# Side-chain requirements of a minibinder against a DUF6566 protein

The target was a DUF6566 domain-containing protein from Pseudomonadota.

Target sequence: MASSLQVGKYLISPIIRTLGPDRWSAAVSIRSGRGSMTHDRVMRLQPVFGNRDDAARHATEHGLAWIDAAGAAPMPSLATP

Starting minibinder: SYPIYEYEYANGDSLVLIDLPNGDWLIRKTENGEERFYVQPLESPEYEMQRISEEEFERLLREAEQ

Predicted starting complex, target first:
């Protein structure tokens, strides 16, 4: 349905559900690992979106924000190596 | 009825997410041809899924529909 996005070891997959005309809800799957060792995290977005593309875009952005906050992009330390 | 989200990964794996009234998610994951069942509580740290048996999955779903 909506396209997934690979970010390092994470696969972000928007999960979009129609609630009727011009009403869409979204969730996002963040998958890590491979084979039988995959781990999935799912997050529900609160807003109801007016179109499918907005729902997918916000779901992807939400997953990206989670990855940044979870430390997938650590900040270099200025104190020591 | 509860919102149900369905997703199929490119490799054929799938997720079915059932959004319960208490905010928990019941999850059926199909991976490598096998079904596994999970619950994700509303305030789960880091959004981790907790594996449960199929019987527990169905029990929780029935309780939510009371």
């Amino acid at each position: 349905m909506a396209s997934s996005l690979q970010v390092g070891k994470y696969l972000i997959s928007p999960i979009i559900r129609t609630l009727g005309p011009d009403r869409w809800s979204a969730a996002v799957s963040i998958r890590s690992g491979r084979g039988s060792m995959t781990h999935d995290r799912v997050m529900r977005l609160q807003p109801v979106f007016g179109n499918r593309d907005d729902a997918a875009r916000h779901a992807t952005e939400h997953g990206l924000a989670w990855i940044d906050a979870a430390g997938a992009a650590p900040m270099p330390s200025l104190a020591t190596p | 009825s509860y919102p149900i989200y369905e997703y199929e990964y490119a490799n054929g794996d799938s997720l079915v997410l059932i959004d319960l009234p208490n905010g928990d998610w019941l999850i059926r994951k199909t991976e490598n041809g096998e079904e596994r069942f999970y619950v994700q509580p509303l305030e789960s740290p880091e959004y981790e899924m907790q594996r449960i048996s199929e019987e527990e999955f169905e029990r929780l779903l029935r309780e939510a529909e009371q």

All structures and binding effects described here were predicted by computation rather than measured.

## 1. Tyr9Gln/Lys29Ser

Binder Tyr9, on strand 1, packed against target Leu11 and Arg31 and hydrogen-bonded to target Ser29 and Asp40. Binder Lys29, on strand 3, bonded to target Thr38 and formed a salt bridge with Asp40, close to the like-charged Arg31. With both mutations, the target was predicted to find the binder a looser partner, and the starting design remained the baseline.

Both new residues hydrogen-bonded to target Arg31, and the serine also to Asp40, but the binder shifted and lost its backbone bond to target Arg17. The new bonds apparently could not replace the tyrosine's bonds and the lysine's salt bridge.

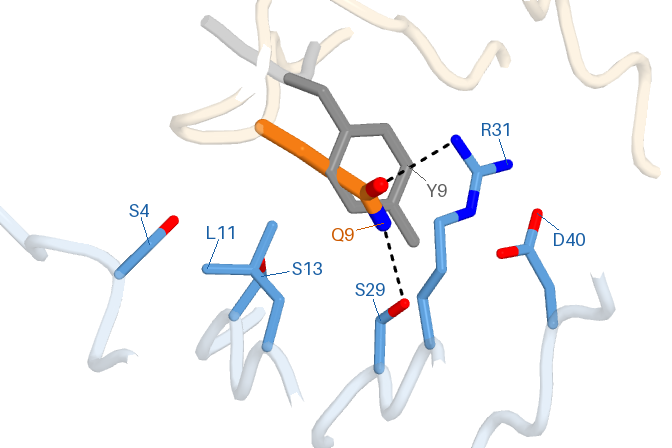
Tyr9Gln near target Leu11, Ser29, Arg31 and Asp40, with the old side chain gray, the new one orange and target residues blue. In every panel, a dashed line is a polar contact in that particular model; the text goes by what most predictions agree on, which may be fewer bonds.

## 2. Pro3Glu/Tyr9Phe/Asp19Glu

Binder Pro3, in a loop, only grazed target Arg17, Tyr9 bonded to target Ser29 and Asp40, and Asp19, on strand 2, paired with target Arg44. As a variant of the baseline, this mutant was a far weaker predicted binder and was discarded.

No reliable complex emerged. Phenylalanine lacks tyrosine's hydrogen-bonding hydroxyl, a plausible cost, although the three mutations could not be separated.

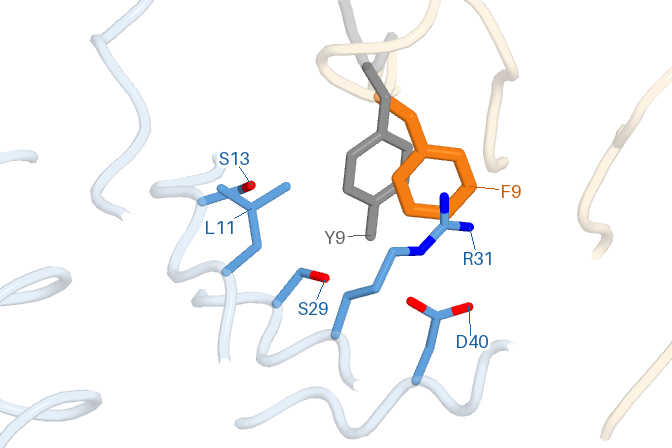
Tyr9Phe overlaid on the earlier pose, near target Ser29, Arg31 and Asp40.

## 3. Tyr9Asp/Asp19Glu/Glu46Asp

Binder Tyr9 lay against target Leu11 and Arg31, Asp19 paired with target Arg44, and the loop residue Glu46 made a backbone hydrogen bond to target Arg41. Predicted binding after these mutations was weaker, so the baseline stood.

Binder Asp9 merely brushed target Ser4, Glu19 paired with target Arg17 instead of Arg44, and Asp46 added a salt bridge to target Arg41. Losing the tyrosine's packing and bonds may have outweighed the new charge pairs.

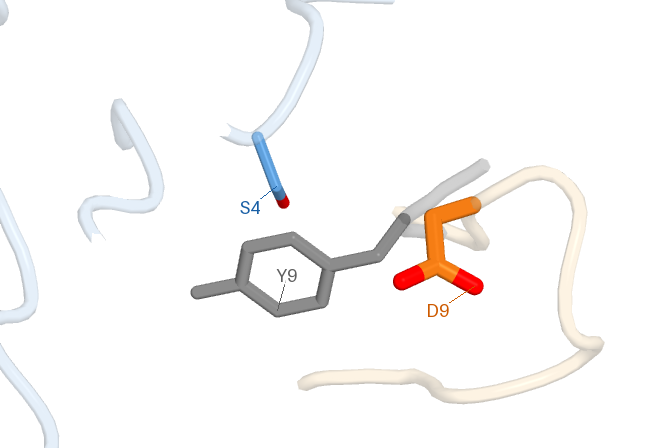
Tyr9Asp near target Ser4, with the old binder overlaid on the new pose.

## 4. Tyr7Asn/Glu31Trp/Glu46Asp

On strand 1, binder Tyr7 packed on target Ser13 and Ile15 and hydrogen-bonded to the serine. Glu31, on strand 3, bonded to target Thr38, and Glu46 to target Arg41. Once mutated, the binder was expected to be a much looser partner and was set aside.

The complex could not be modelled confidently. Asparagine may have covered target Ile15 poorly, or tryptophan may have been too bulky.

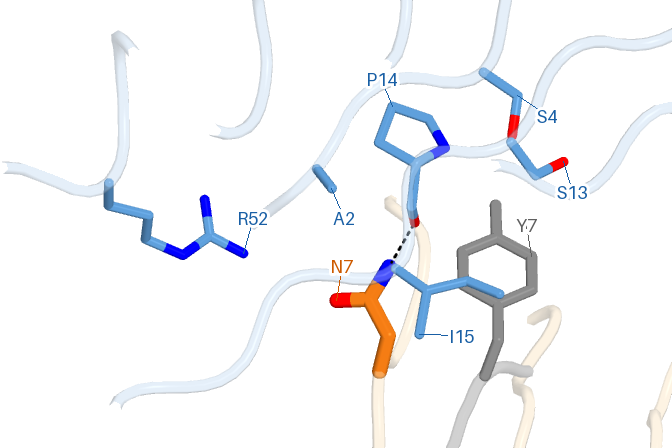
Tyr7Asn near target Ser13, Pro14 and Ile15.

## 5. Asp19Pro

Binder Asp19 formed a salt bridge with target Arg44. The proline variant was computed to bind far more weakly than the baseline and was rejected.

It had no dependable pose. Proline removes both the charge and the backbone amide hydrogen, so it probably cost the salt bridge and may have distorted strand 2.

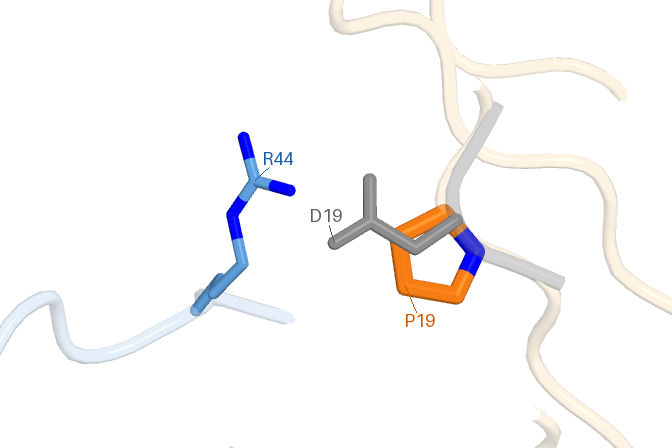
Asp19Pro overlaid on the earlier pose, beside target Arg44.

## 6. Asp19Glu/Glu31Val/Asn32Leu

Binder Asp19 paired with target Arg44 and Glu31 bonded to target Thr38, while the loop residue Asn32 had no steady contact. Modelled binding after these mutations was far stronger, and the mutant became the baseline.

The longer Glu19 kept the salt bridge and also packed against target Arg44. Binder Val31 rested on target Ser36, Leu32 covered target Gly35 and Ser36, and binder Arg36 gained a bond to the Ser36 backbone. Nonpolar side chains plausibly suited this loop, whose small residues leave its backbone accessible. No single mutation could be credited, and Asp19Glu had already appeared in two unsuccessful combinations.

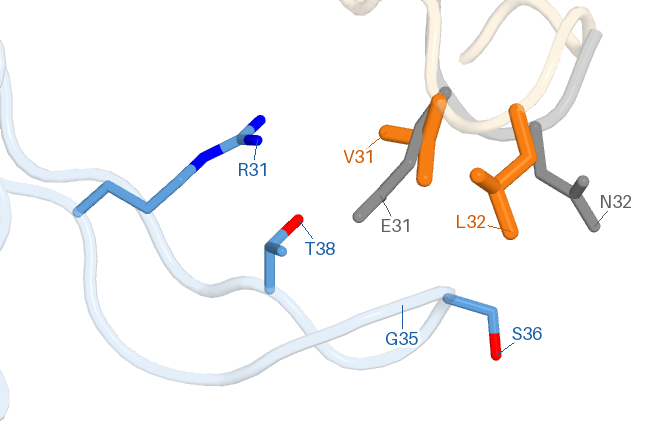
Glu31Val/Asn32Leu near target Gly35, Ser36 and Thr38.

## 7. Tyr5Trp

Binder Tyr5, on strand 1, packed on target Ile15, Arg17, Ser25, Ala26 and Ala27 and hydrogen-bonded to Ser25. With tryptophan in its place, the target was predicted to gain a tighter partner, and the mutation was carried forward.

Trp5 covered the same residues without that bond, while binder Tyr7 recovered its bond to target Ser13. The larger ring probably filled the space over the small serine and alanines more completely.

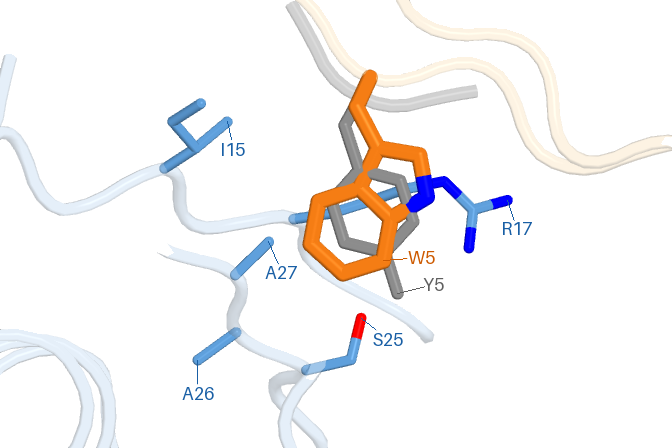
Tyr5Trp against target Ile15, Arg17, Ser25, Ala26 and Ala27.

## 8. Tyr9Glu/Glu46Asp

Binder Tyr9 still contacted target Leu11, Ser29, Arg31 and Asp40, and Glu46 bonded through its backbone to target Arg41. Relative to the baseline, the mutant was a much weaker predicted binder and was not retained.

Binder Asp46 gained contacts with target Trp66, but Glu9 only skimmed target Ser4 and Ser13, and binder Val31 and Leu32 left target Ser36. An acid probably fitted poorly in the tyrosine's site, beside the target's own Asp40.

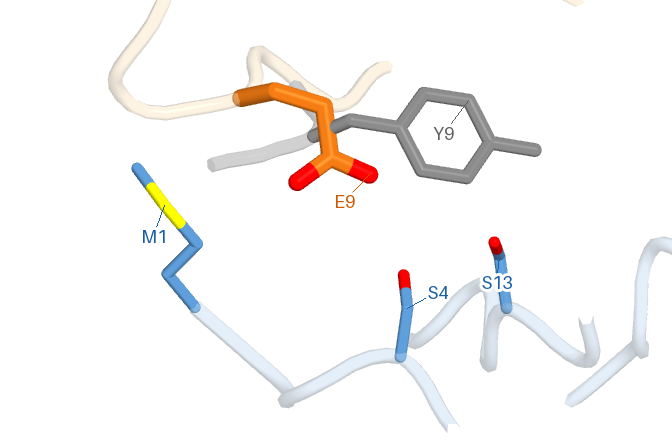
Tyr9Glu near target Ser4 and Ser13, with the old binder overlaid on the new pose.

## 9. Tyr7Met/Trp25Phe

Binder Tyr7 packed on target Ser13 and Ile15 and bonded to Ser13, while Trp25, on strand 3, lay against target Val42 and Arg44. Computed binding after the two mutations was stronger, and both entered the baseline.

Met7 and Phe25 kept the same packing partners, so the tyrosine's hydrogen bond was dispensable in this combination. Slimmer hydrophobic side chains may have fitted better, but the contacts did not explain the gain.

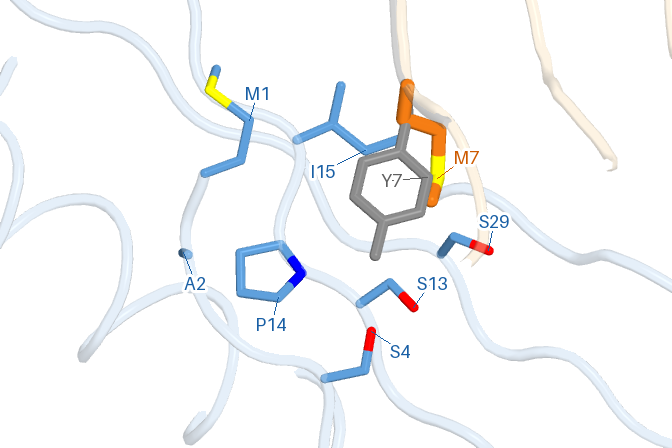
Tyr7Met near target Ser13, Pro14 and Ile15.

## 10. Leu32Val/Tyr47Trp

In the binder's loops, Leu32 covered target Gly35 and Ser36, and Tyr47 packed on target Arg41, Met43 and Trp66. With these mutations, the target was expected to find an essentially unchanged partner, and the baseline was kept.

Val32 preserved the leucine's contacts, while Trp47 retained target Met43 and Trp66 but not Arg41. Both sites seemed to tolerate a change in size.

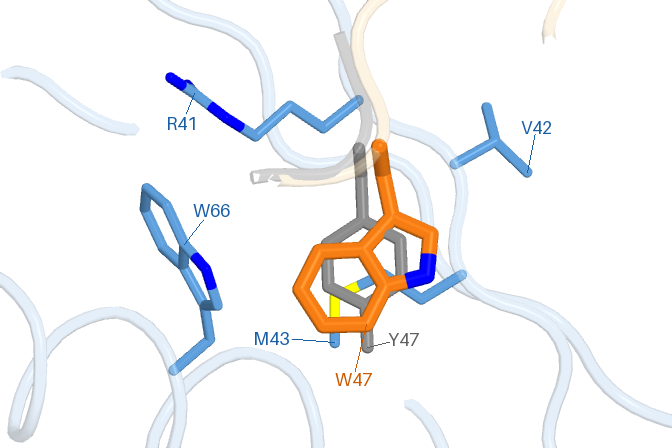
Tyr47Trp near target Arg41, Met43 and Trp66.

## 11. Leu15Asn

Binder Leu15, on strand 2, made only glancing contact with target Ser29, Asp40 and Val42. The asparagine variant was predicted to be a far weaker binder than the baseline and was dropped.

No trustworthy pose was obtained, which such sparse contacts did not explain. Leucine may have supported neighbouring side chains or the strand itself, roles that suit polar asparagine poorly.

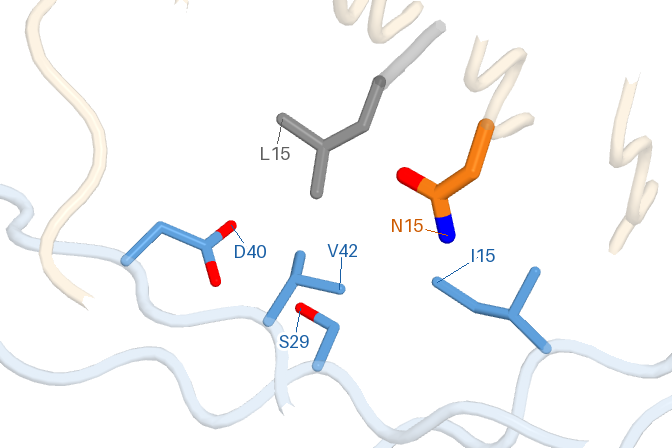
Leu15Asn near target Ser29, Asp40 and Val42.

## 12. Leu17Ala

Binder Leu17, also on strand 2, packed on target Val42. Predicted binding after its mutation to alanine was weaker, so leucine stayed.

Ala17 scarcely reached the valine. Binder Leu15 took up contact with target Asp40 and Val42, but binder Phe25 lost its packing on target Arg44. The methyl group probably left this hydrophobic patch underfilled.

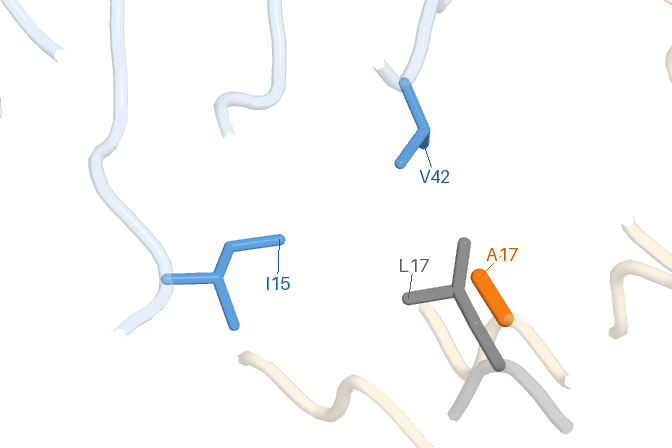
Leu17Ala near target Ile15 and Val42.

## 13. Lys29Ile

Binder Lys29 bonded to the side chain and backbone of target Thr38 and paired with target Asp40, despite the nearby positive Arg31. With isoleucine introduced, the target was predicted to have a much looser partner, and the baseline was unchanged.

Ile29 simply packed on target Asp40, and binder Tyr9 lost its bond to that residue. Stripping the carboxylate of these polar partners probably cost more than relieving the repulsion gained.

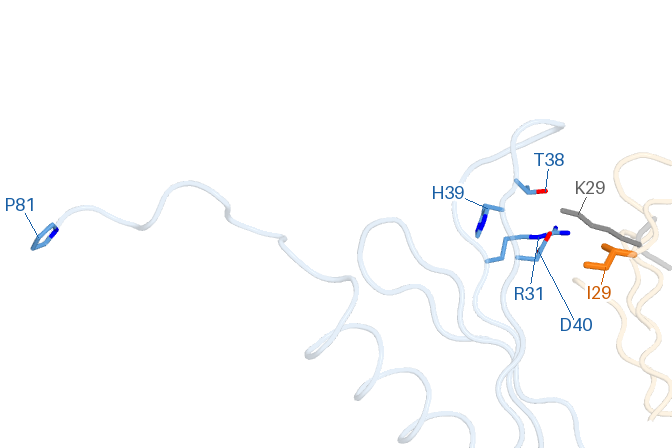
Lys29Ile near target Arg31, Thr38 and Asp40.

## 14. Tyr47His/Glu48Leu

Binder Tyr47 packed on target Arg41, Met43 and Trp66, and its loop neighbour Glu48 formed a salt bridge with Arg41. The mutant was computed to be about as effective a binder as the baseline and was not adopted.

His47 kept target Arg41 and Met43 but lost Trp66, and Leu48 hardly met Arg41. Neither the Trp66 contact nor this salt bridge therefore appeared essential.

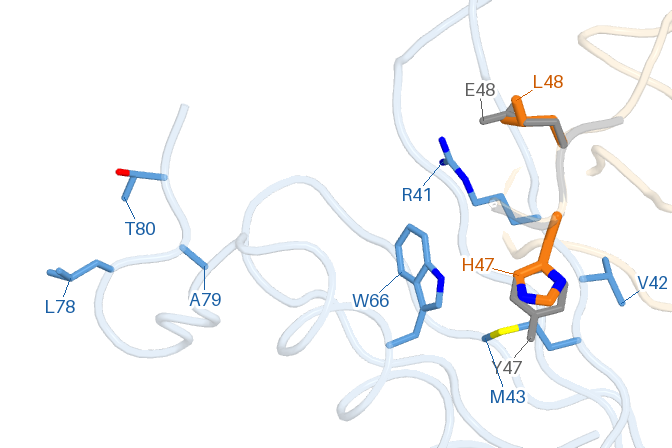
Tyr47His/Glu48Leu near target Arg41, Met43 and Trp66.

## 15. Glu19Asn/Val31Ala/Arg36Leu

Binder Glu19 paired with target Arg44, Val31 packed on target Ser36, and Arg36, on strand 4, bonded to that serine's backbone. Modelled binding after these mutations was far weaker, and none was kept.

The binder could not be placed with confidence. Losing a charge, nonpolar surface and a side-chain hydrogen-bond donor together probably weakened both sites, in unknown proportions.

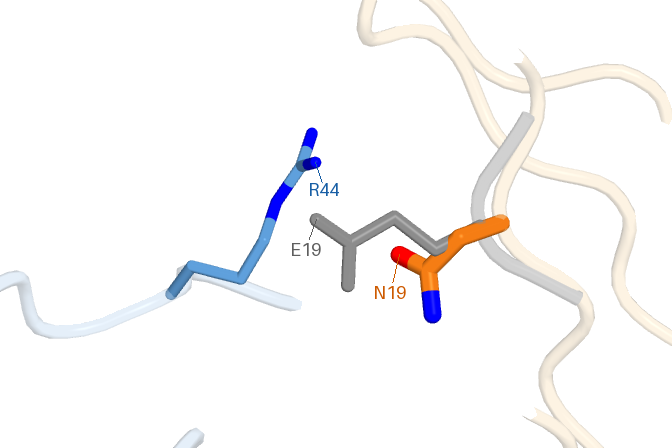
Glu19Asn overlaid on the earlier pose, beside target Arg44.

## 16. Trp5Tyr/Lys29Ile

Binder Trp5 covered target Ile15, Arg17 and Ser25 through Ala27, while Lys29 engaged target Thr38 and Asp40. So mutated, the binder was expected to be a far looser partner, and the baseline held.

The pose shifted. Binder Tyr5 reached only target Ile15 and Arg17, Ile29 merely packed on target Asp40, and Glu19 switched from target Arg44 to Arg17. The result agreed with the single mutants, which had favored tryptophan and lysine.

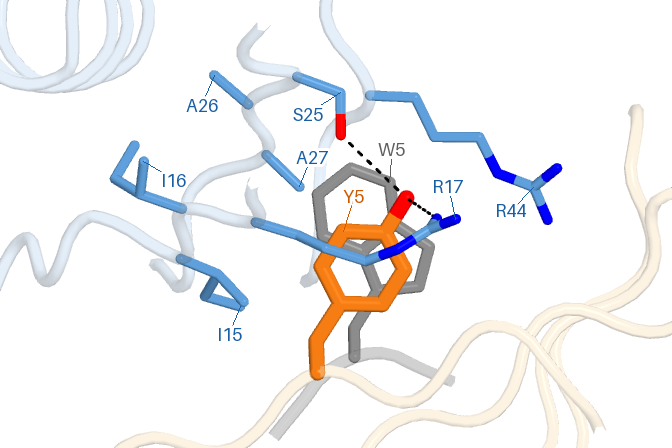
Trp5Tyr near target Ile15, Arg17, Ser25 and Ala27.

## 17. Tyr9Glu/Leu15Thr

Binder Tyr9 packed on target Leu11 and Arg31 and bonded to target Ser29 and Asp40, which Leu15 touched lightly along with Val42. As a variant of the baseline, this mutant was a much weaker predicted binder and was rejected.

No credible complex was found. Both positions had fared badly with polar replacements before, so either mutation could have been responsible.

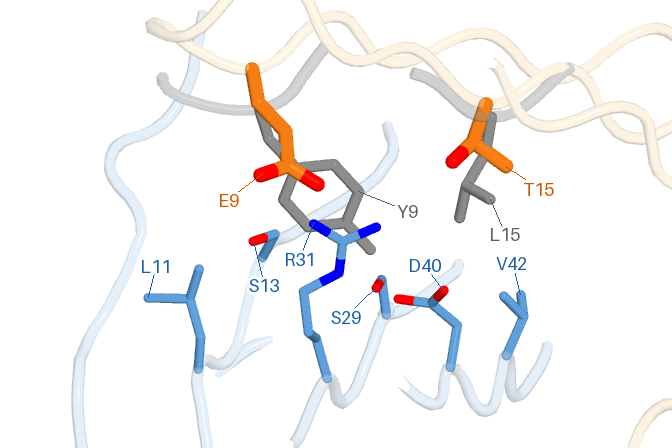
Tyr9Glu/Leu15Thr overlaid on the earlier pose, near target Leu11, Ser29, Arg31, Asp40 and Val42.

## The final design and the target's preferences

The best design was mutant 9, which carried Tyr5Trp/Tyr7Met/Asp19Glu/Trp25Phe/Glu31Val/Asn32Leu. Its interface was modelled with confidence, and its predicted binding far exceeded that of the starting design.

Final sequence: SYPIWEMEYANGDSLVLIELPNGDFLIRKTVLGEERFYVQPLESPEYEMQRISEEEFERLLREAEQ

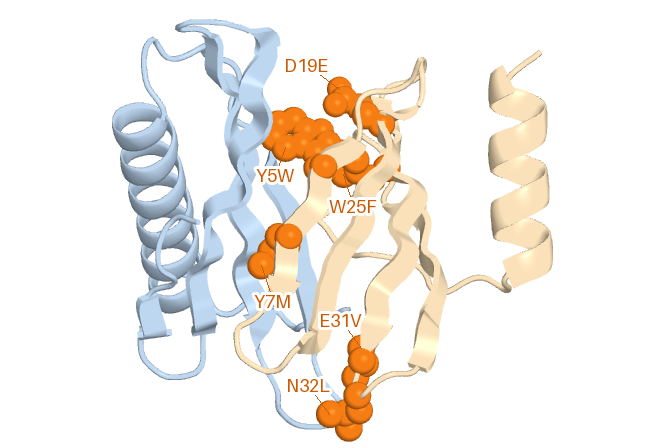
The final complex, with the target pale blue, the binder pale orange and side chains differing from the start as orange spheres.

The predictions favored hydrophobic cover of the target's strands: tryptophan at binder position 5 over target Ile15 and Ala27, and leucine at 17 against target Val42, with another leucine at 15. Methionine at 7 and phenylalanine at 25 were favored as a pair. Nonpolar residues at 31 and 32 suited the target's Gly35–Ser36 loop, although that gain was shared with Asp19Glu.

Among polar contacts, the predictions favored lysine at binder position 29 for target Thr38 and Asp40, an acid at 19 for target Arg44, and tyrosine at 9 for target Ser29 and Asp40. Every mutant lacking that tyrosine fared worse, though each carried other mutations. Binder positions 32, 47 and 48 tolerated the substitutions tried. The changes to avoid, on these predictions, were proline at 19, polar residues at 15, alanine at 17, isoleucine at 29 and, probably, any loss of Tyr9.